Biochemist: Charged side chains are costly to strip of water, while greasy ones favor burial. How can a 68-residue minibinder satisfy a surface that mixes both, on this bacterial HEPN domain-containing protein?

Target: MFLKIKLLKYYKMFEKFIFSDGQVEKYYKSASRDFKIANQAEETEVNFRFCYDALLKLAIAVCAKNNLRIKSRQGHHIKLIDKLAEIFRNDDIKIIGQEMRSKRNWDLYGGGILISKKEAAEYLKWTADIFRQGDDYLHKHKRLL

Starting binder: DEFDELFSNDEDRLEAMEGAKSFVRFMERKARKNGIDENDPEFREYLDRMLSSIRKFFASQGLPFSLN

Predicted complex (target, then binder):
Amino acid sequence: MFLKIKLLKYYKMFEKFIFSDGQVEKYYKSASRDFKIANQAEETEVNFRFCYDALLKLAIAVCAKNNLRIKSRQGHHIKLIDKLAEIFRNDDIKIIGQEMRSKRNWDLYGGGILISKKEAAEYLKWTADIFRQGDDYLHKHKRLL
Amino acid sequence: DEFDELFSNDEDRLEAMEGAKSFVRFMERKARKNGIDENDPEFREYLDRMLSSIRKFFASQGLPFSLN
Repeated sequence: MFLKIKLLKYYKMFEKFIFSDGQVEKYYKSASRDFKIANQAEETEVNFRFCYDALLKLAIAVCAKNNLRIKSRQGHHIKLIDKLAEIFRNDDIKIIGQEMRSKRNWDLYGGGILISKKEAAEYLKWTADIFRQGDDYLHKHKRLL
Repeated sequence: DEFDELFSNDEDRLEAMEGAKSFVRFMERKARKNGIDENDPEFREYLDRMLSSIRKFFASQGLPFSLN
């Protein structure tokens, strides 16, 4: 019985922490910089890996907007993606984001998973939609056009 | 365009370059962890391809890029 209480403590990966609007914007800009690299770099594998990193950083920015800071290093990518899906009420983020995370765990010696140009383009297009949702979520008045 | 503001000052540009360097160092660490010699020709070719792509991107933004 006491072992279950200890395990539940280890599953609590978020803590409440008050972030300023400036810090949230800093996280969002960091995510956006990675996404620009993802869209404009020439190598497909760079496109994909920066796309995944951008999605993860977007999740961090959105969590910070909700005064949530990730505490644990173990499984934190999974929890960040799941939290983003929860906040955006968008189950595709859980499905597609975890698919990207699995493919990001490339193993050089084990034959590495190569992302095709088509797959990378599809992930980029999908992630662009998530960034538009993130921009709307973080900056309710940003729609100027 | 809205992304042009992302590299508008030296601090933001430095952070972006450090992030890209961190990615390359991560790949080197992962190769060593898997027992791949950093001089292995296949690994070097892969890494050189990634570095060339990153360097070309930063050059397009008017920014030099190096691992040091």

Structural biologist: Every structure and outcome here is computed, and none comes from measurement. The starting binder has no reliable placement on the target.

Biochemist: What happens with the binder mutations F23W, S53Y and F57M?

Structural biologist: The original residues have no dependable contacts. Computed binding goes down, and the variant is also poorly placed, so no structural explanation is available.

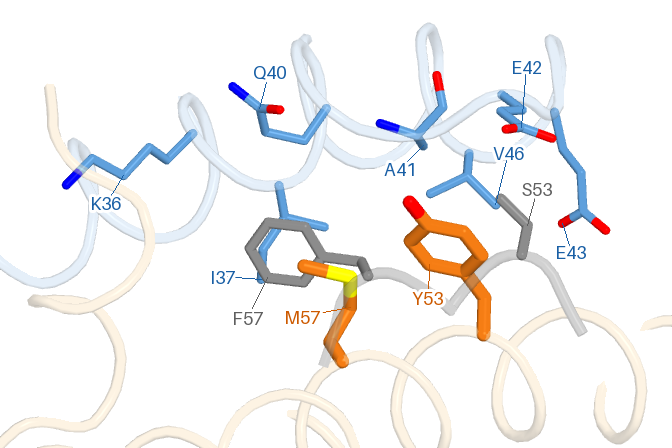
S53Y and F57M near target Ile37, Gln40 and Glu43, with old side chains gray, new ones orange and target residues blue. The close-ups each come from a single predicted structure, whose polar contacts are dashed; the text goes by what most predictions agree on, which may be fewer bonds.

Biochemist: And I54K, in the second helix?

Structural biologist: Binder Ile54 has no established partner yet. Lysine is predicted to be harmful. Burying its charge could be costly, but the placement stays too uncertain to tell.

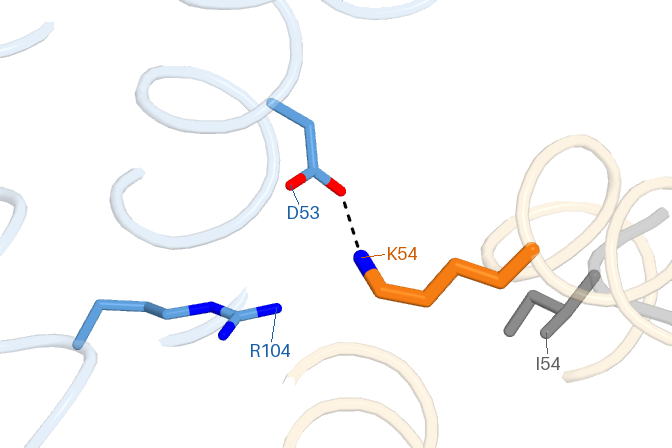
I54K near target Asp53 and Arg104, with the old binder laid onto the new pose.

Biochemist: What about N9D?

Structural biologist: Binder Asn9, in a loop, likewise lacks known contacts. The modelled interface deteriorates, with no trustworthy pose to explain why. The starting sequence remains the current lead.

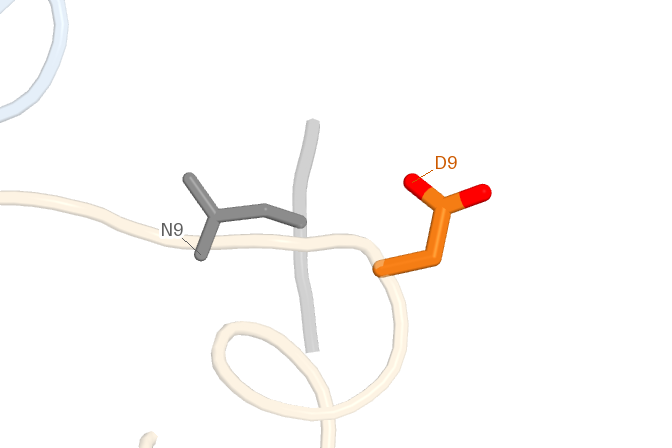
N9D, with the old binder laid onto the new pose and no target residue close enough to draw.

Biochemist: Suppose we combine K30H, E42R and P64S.

Structural biologist: Again there are no reliable contacts to lose. Computed binding goes up, making this the current lead. Binder His30 grazes target Arg104, Asn105 and Trp106, binder Arg42 rests against target Tyr109, and binder Ser64 finds no lasting partner. Removing lysine's charge near that target arginine may help, though the mutations cannot be separated.

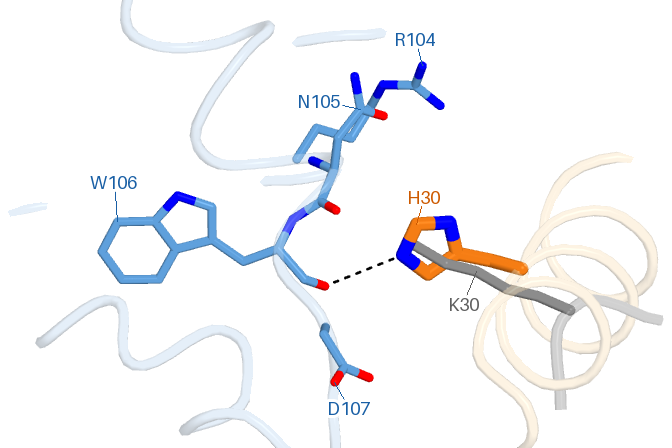
K30H beside target Arg104, Asn105 and Trp106.

Biochemist: How does Q61Y fare?

Structural biologist: Binder Gln61 hydrogen-bonds to target Lys36. With tyrosine the modelled interface improves, and we keep it. The ring only brushes target Lys36 and Gln40. Elsewhere, binder Ala20 meets target Phe50 and binder Tyr46 hydrogen-bonds to target Arg49, while contacts with target Leu108 and Tyr109 are lost. The benefit may come from a shift in seating.

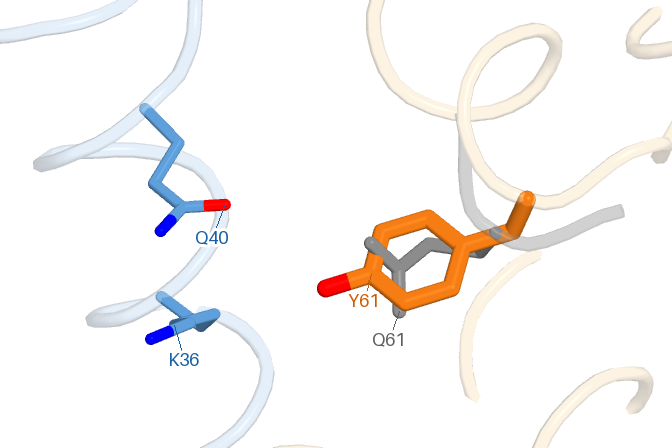
Q61Y beside target Lys36 and Gln40.

Biochemist: What of E28L, E38L and R49M?

Structural biologist: Neither glutamate steadily touches the target, whereas binder Arg49 forms salt bridges with target Glu43 and Glu45. The set is predicted to be helpful and joins the current lead. Binder Met49 lies along those same target glutamates, the leucines find no partners, and binder Phe26 reaches target His77. Those salt bridges appear dispensable, perhaps because exposed ion pairs compete with water.

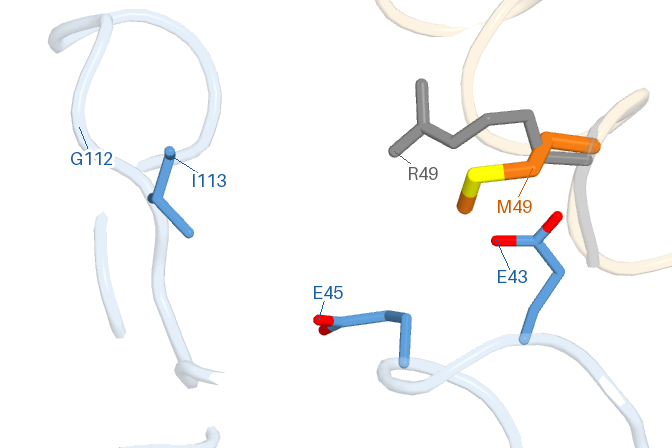
R49M beside target Glu43 and Glu45.

Biochemist: What does a charge reversal, E15K, do?

Structural biologist: Binder Glu15, in the first helix, lightly touches target Arg33. Computed binding goes down sharply and the pose becomes unreliable. Lysine probably repels that arginine, so glutamate stays.

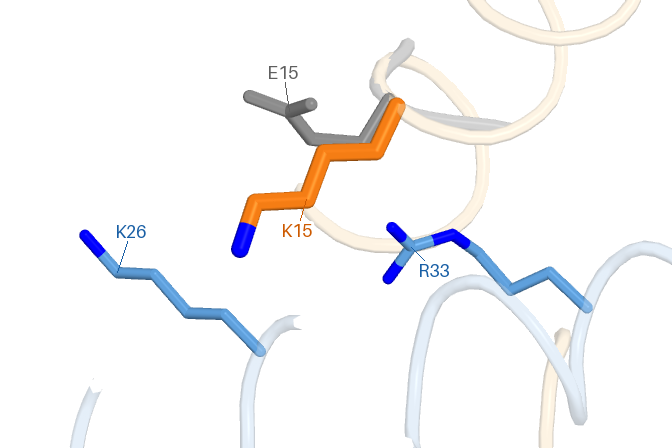
E15K near target Lys26 and Arg33, with the variant laid onto the earlier pose.

Biochemist: And going back, with Y61Q?

Structural biologist: Binder Tyr61 still just skims target Lys36 and Gln40. The reversal is predicted to be helpful and is retained. Glutamine makes no steady contact. Binder Glu15 settles against target Arg33, while binder Asp4 loses a salt bridge to target Lys36. Since both directions have helped, the preference probably depends on the surrounding sequence.

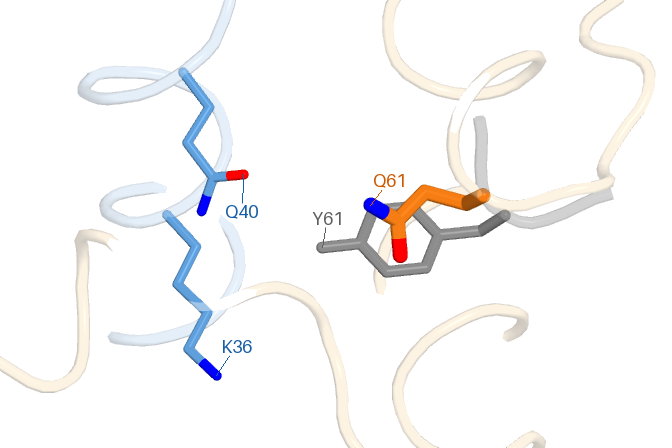
Y61Q beside target Lys36 and Gln40.

Biochemist: Consider F3D, R42D and Y46F.

Structural biologist: Binder Phe3 grazes target Gln40, binder Arg42 leans on target Leu108 and Tyr109, and binder Tyr46 hydrogen-bonds to target Glu45 and Arg49. The modelled interface deteriorates severely, leaving no credible pose, so we discard the set. Losing the tyrosine hydroxyl could matter, as could putting a short acid against nonpolar side chains.

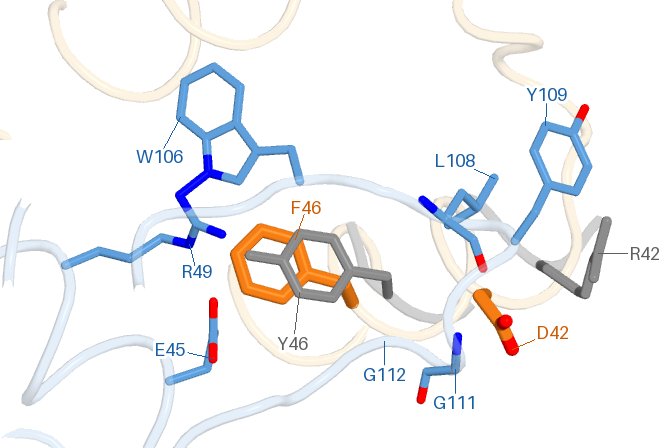
Y46F and R42D near target Glu45, Arg49, Leu108 and Tyr109, with the variant laid onto the earlier pose.

Biochemist: What about larger rings, F26W and Y46W?

Structural biologist: Binder Phe26 now only brushes target Arg104, and binder Tyr46 has those same hydrogen bonds. Computed binding goes up, and both tryptophans enter the current lead. Binder Trp26 presses against target His77. Binder Trp46 hydrogen-bonds to target Glu45 and nestles against target Arg49 and Trp106, plausibly because indole combines a donor with a broad face. Binder His30 also gains a hydrogen bond to target Asn105.

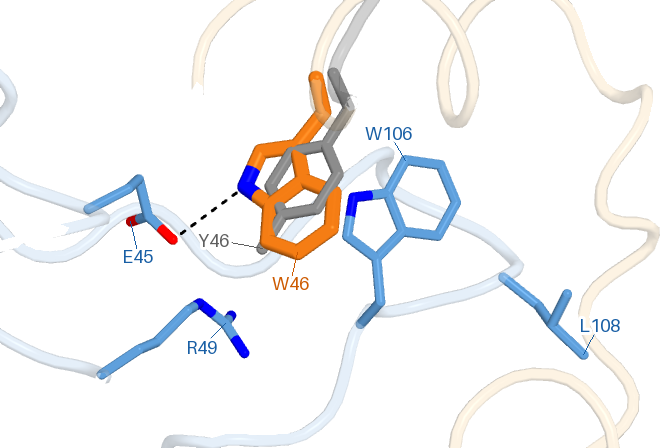
Y46W among target Glu45, Arg49 and Trp106.

Biochemist: And F23L, K56R and F57L together?

Structural biologist: Binder Phe23 covers target Arg49, Phe50 and Asp53. Binder Lys56 pairs with target Glu42, and binder Phe57 lies against target Ile37 and Gln40. This variant is predicted to be harmful and is dropped. Binder Arg56 keeps the salt bridge and binder Leu57 adds target Ala41, but binder Leu23 misses target Arg49. An aromatic face may suit that arginine better.

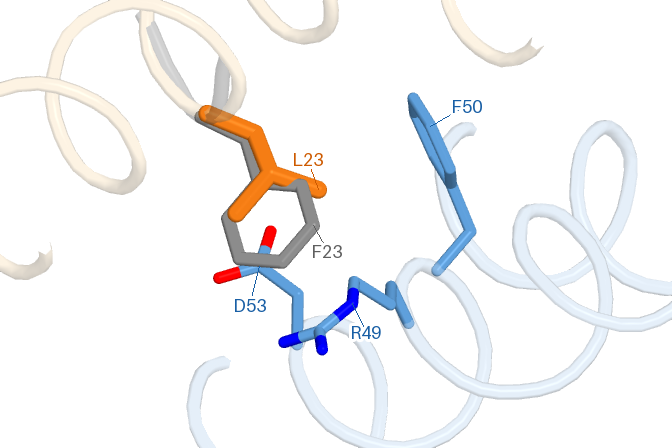
F23L beside target Arg49, Phe50 and Asp53.

Biochemist: How about I36V, F43L and F58Q?

Structural biologist: Binder Ile36 and Phe43 touch target Trp106, the isoleucine also reaching target Leu108, while binder Phe58 meets target Ile37. Computed binding goes down steeply, with no dependable placement, and the current lead stands. Each mutation removes nonpolar surface, which probably weakens packing.

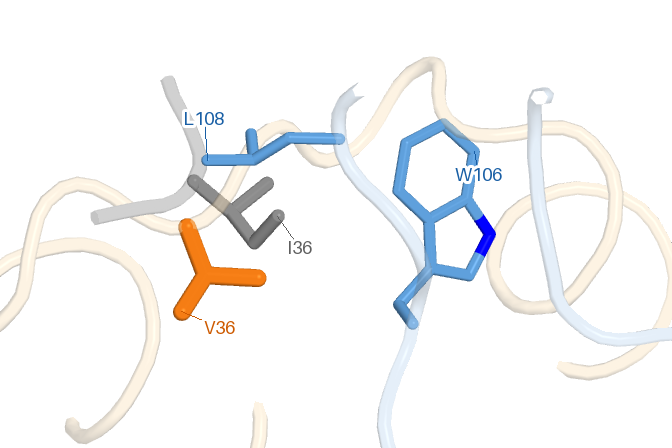
I36V near target Trp106 and Leu108, with the variant laid onto the earlier pose.

Biochemist: What follows from W46F, S53D and K56S?

Structural biologist: Binder Trp46 hydrogen-bonds to target Glu45, binder Ser53 to the backbone of target Glu43, and binder Lys56 pairs with target Glu42. The modelled interface deteriorates badly, the pose turns uncertain, and none is kept. Losing donors and a positive charge while adding an acid likely clashes with this acidic stretch.

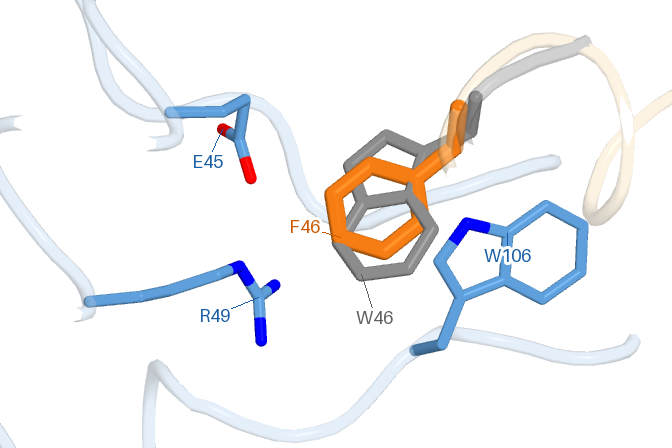
W46F near target Glu45, Arg49 and Trp106, with the variant laid onto the earlier pose.

Biochemist: And D12W, I36V and W46Q?

Structural biologist: Binder Asp12 forms a salt bridge with target Arg33, while binder Ile36 and Trp46 both touch target Trp106. The combination is predicted to be very harmful and is set aside, having no reliable pose. Tryptophan cannot replace the ion pair, and glutamine can donate hydrogen bonds but lacks a ring. Either loss could contribute.

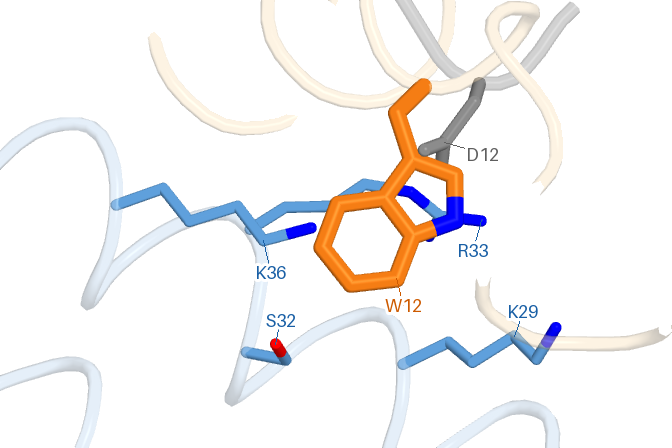
D12W near target Lys29, Arg33 and Lys36, with the variant laid onto the earlier pose.

Biochemist: Suppose we restore starting residues with W26F, H30K and W46Y.

Structural biologist: Binder Trp26 touches target His77, binder His30 bonds to target Asn105, and binder Trp46 spans target Glu45, Arg49 and Trp106. Computed binding goes down a long way, so the current lead holds. Binder Phe26 loses the histidine, binder Tyr46 makes hydrogen bonds but misses target Trp106, and binder Lys30 sits near target Arg104. Repulsion and reduced packing are plausible causes.

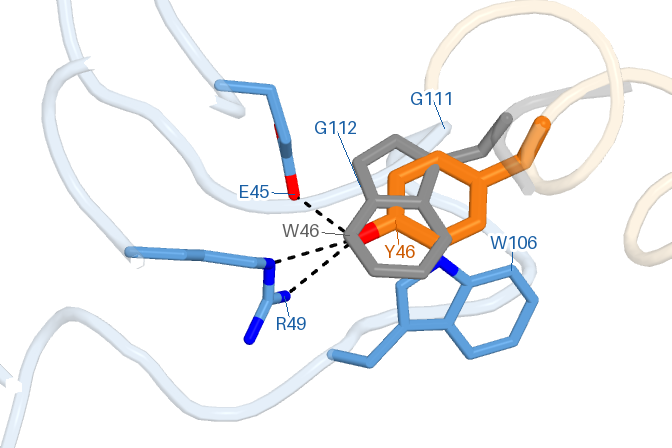
W46Y among target Glu45, Arg49, Trp106 and Gly112.

Biochemist: What do M27V and K56E do?

Structural biologist: Binder Met27 rests against target Arg49, and binder Lys56 pairs with target Glu42. The modelled interface deteriorates drastically, with no trustworthy pose, and we keep neither. Glutamate would face a like charge, while valine is shorter and less suited to a helix.

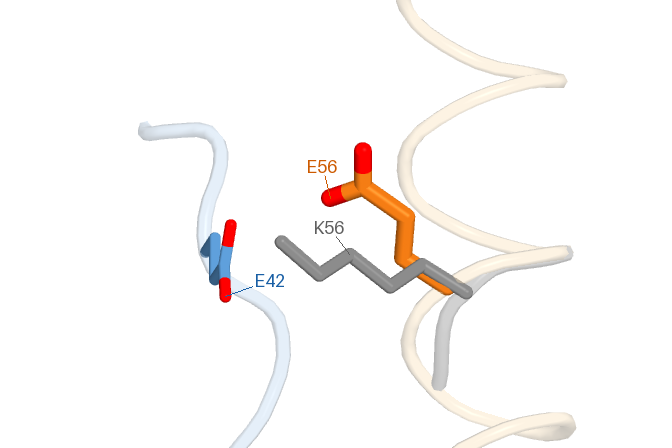
K56E near target Glu42, with the variant laid onto the earlier pose.

Biochemist: What about E5Q, L6P and H30L?

Structural biologist: Binder Glu5 has no steady partner. Binder Leu6 touches target Lys36 and Gln40, with a backbone hydrogen bond to the lysine, and binder His30 bonds to target Asn105. Computed binding goes up, giving a new current lead. Binder Pro6 keeps the backbone bond, binder Gln5 adds one to target Gln40, and binder Leu30 lies along target Arg104. Binder Phe3 settles against target Ser32, Phe35 and Lys36. Proline may stiffen the loop favorably, though its effect is not isolated.

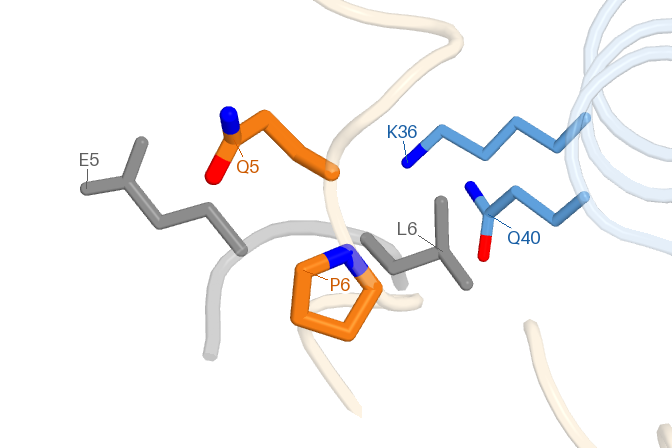
L6P and E5Q beside target Lys36 and Gln40.

Biochemist: And F23I, I36V and F58W?

Structural biologist: Binder Phe23 covers target Arg49, Phe50 and Asp53, binder Ile36 touches target Trp106, and binder Phe58 touches target Ile37. This set is predicted to be strongly harmful and is rejected. Binder Val36 and Trp58 keep those partners, but binder Ile23 loses target Arg49, as leucine does. That may contribute, though the contacts hardly explain so large a drop.

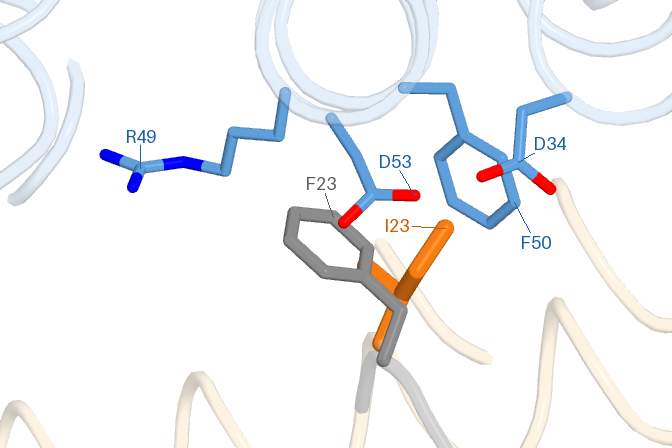
F23I beside target Arg49, Phe50 and Asp53.

Biochemist: Which design comes out best overall?

Structural biologist: The one that acquires E5Q, L6P and H30L. Its computed binding is far above the start's, and its predicted interface is confident.

Final binder: DEFDQPFSNDEDRLEAMEGAKSFVRWMLRLARKNGIDLNDPRFREWLDMMLSSIRKFFASQGLSFSLN

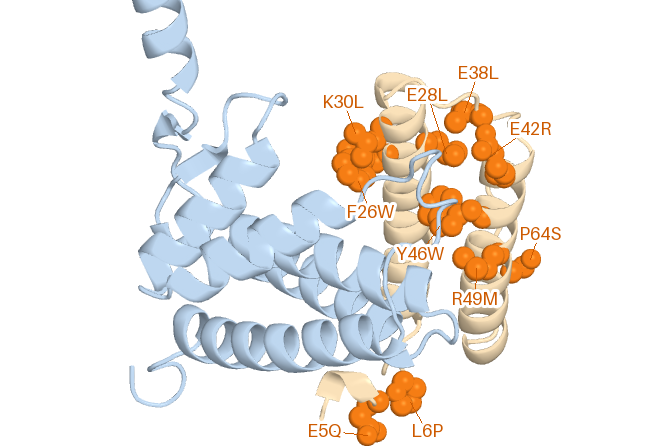
The final complex, with target pale blue, binder pale orange and side chains that differ from the start as orange spheres.

Biochemist: So what does this target want?

Structural biologist: The predictions favor broad packing bordered by matching charges. On the binder, that means Trp46 bonding to target Glu45, Phe23 and Met27 against target Arg49, Trp26 against target His77, and uncharged Leu30 beside target Arg104. Binder Ile36 and Phe43 cover target Trp106, binder Ile54 meets target Val46 and Phe50, and binder Phe57 and Phe58 cover target Ile37. The binder's opening loop adds Phe3 and backbone hydrogen bonds around target Lys36 and Gln40.

They also favor acids at binder positions 12 and 15, facing target Arg33, and a donor at 53 and a positive charge at 56, facing the target's acidic loop. They disfavor lysine at binder positions 15 and 30, acids at 42, 53 and 56, and smaller side chains at 23, 36 and 46. Most of these preferences come from combined mutations, so each is individually tentative.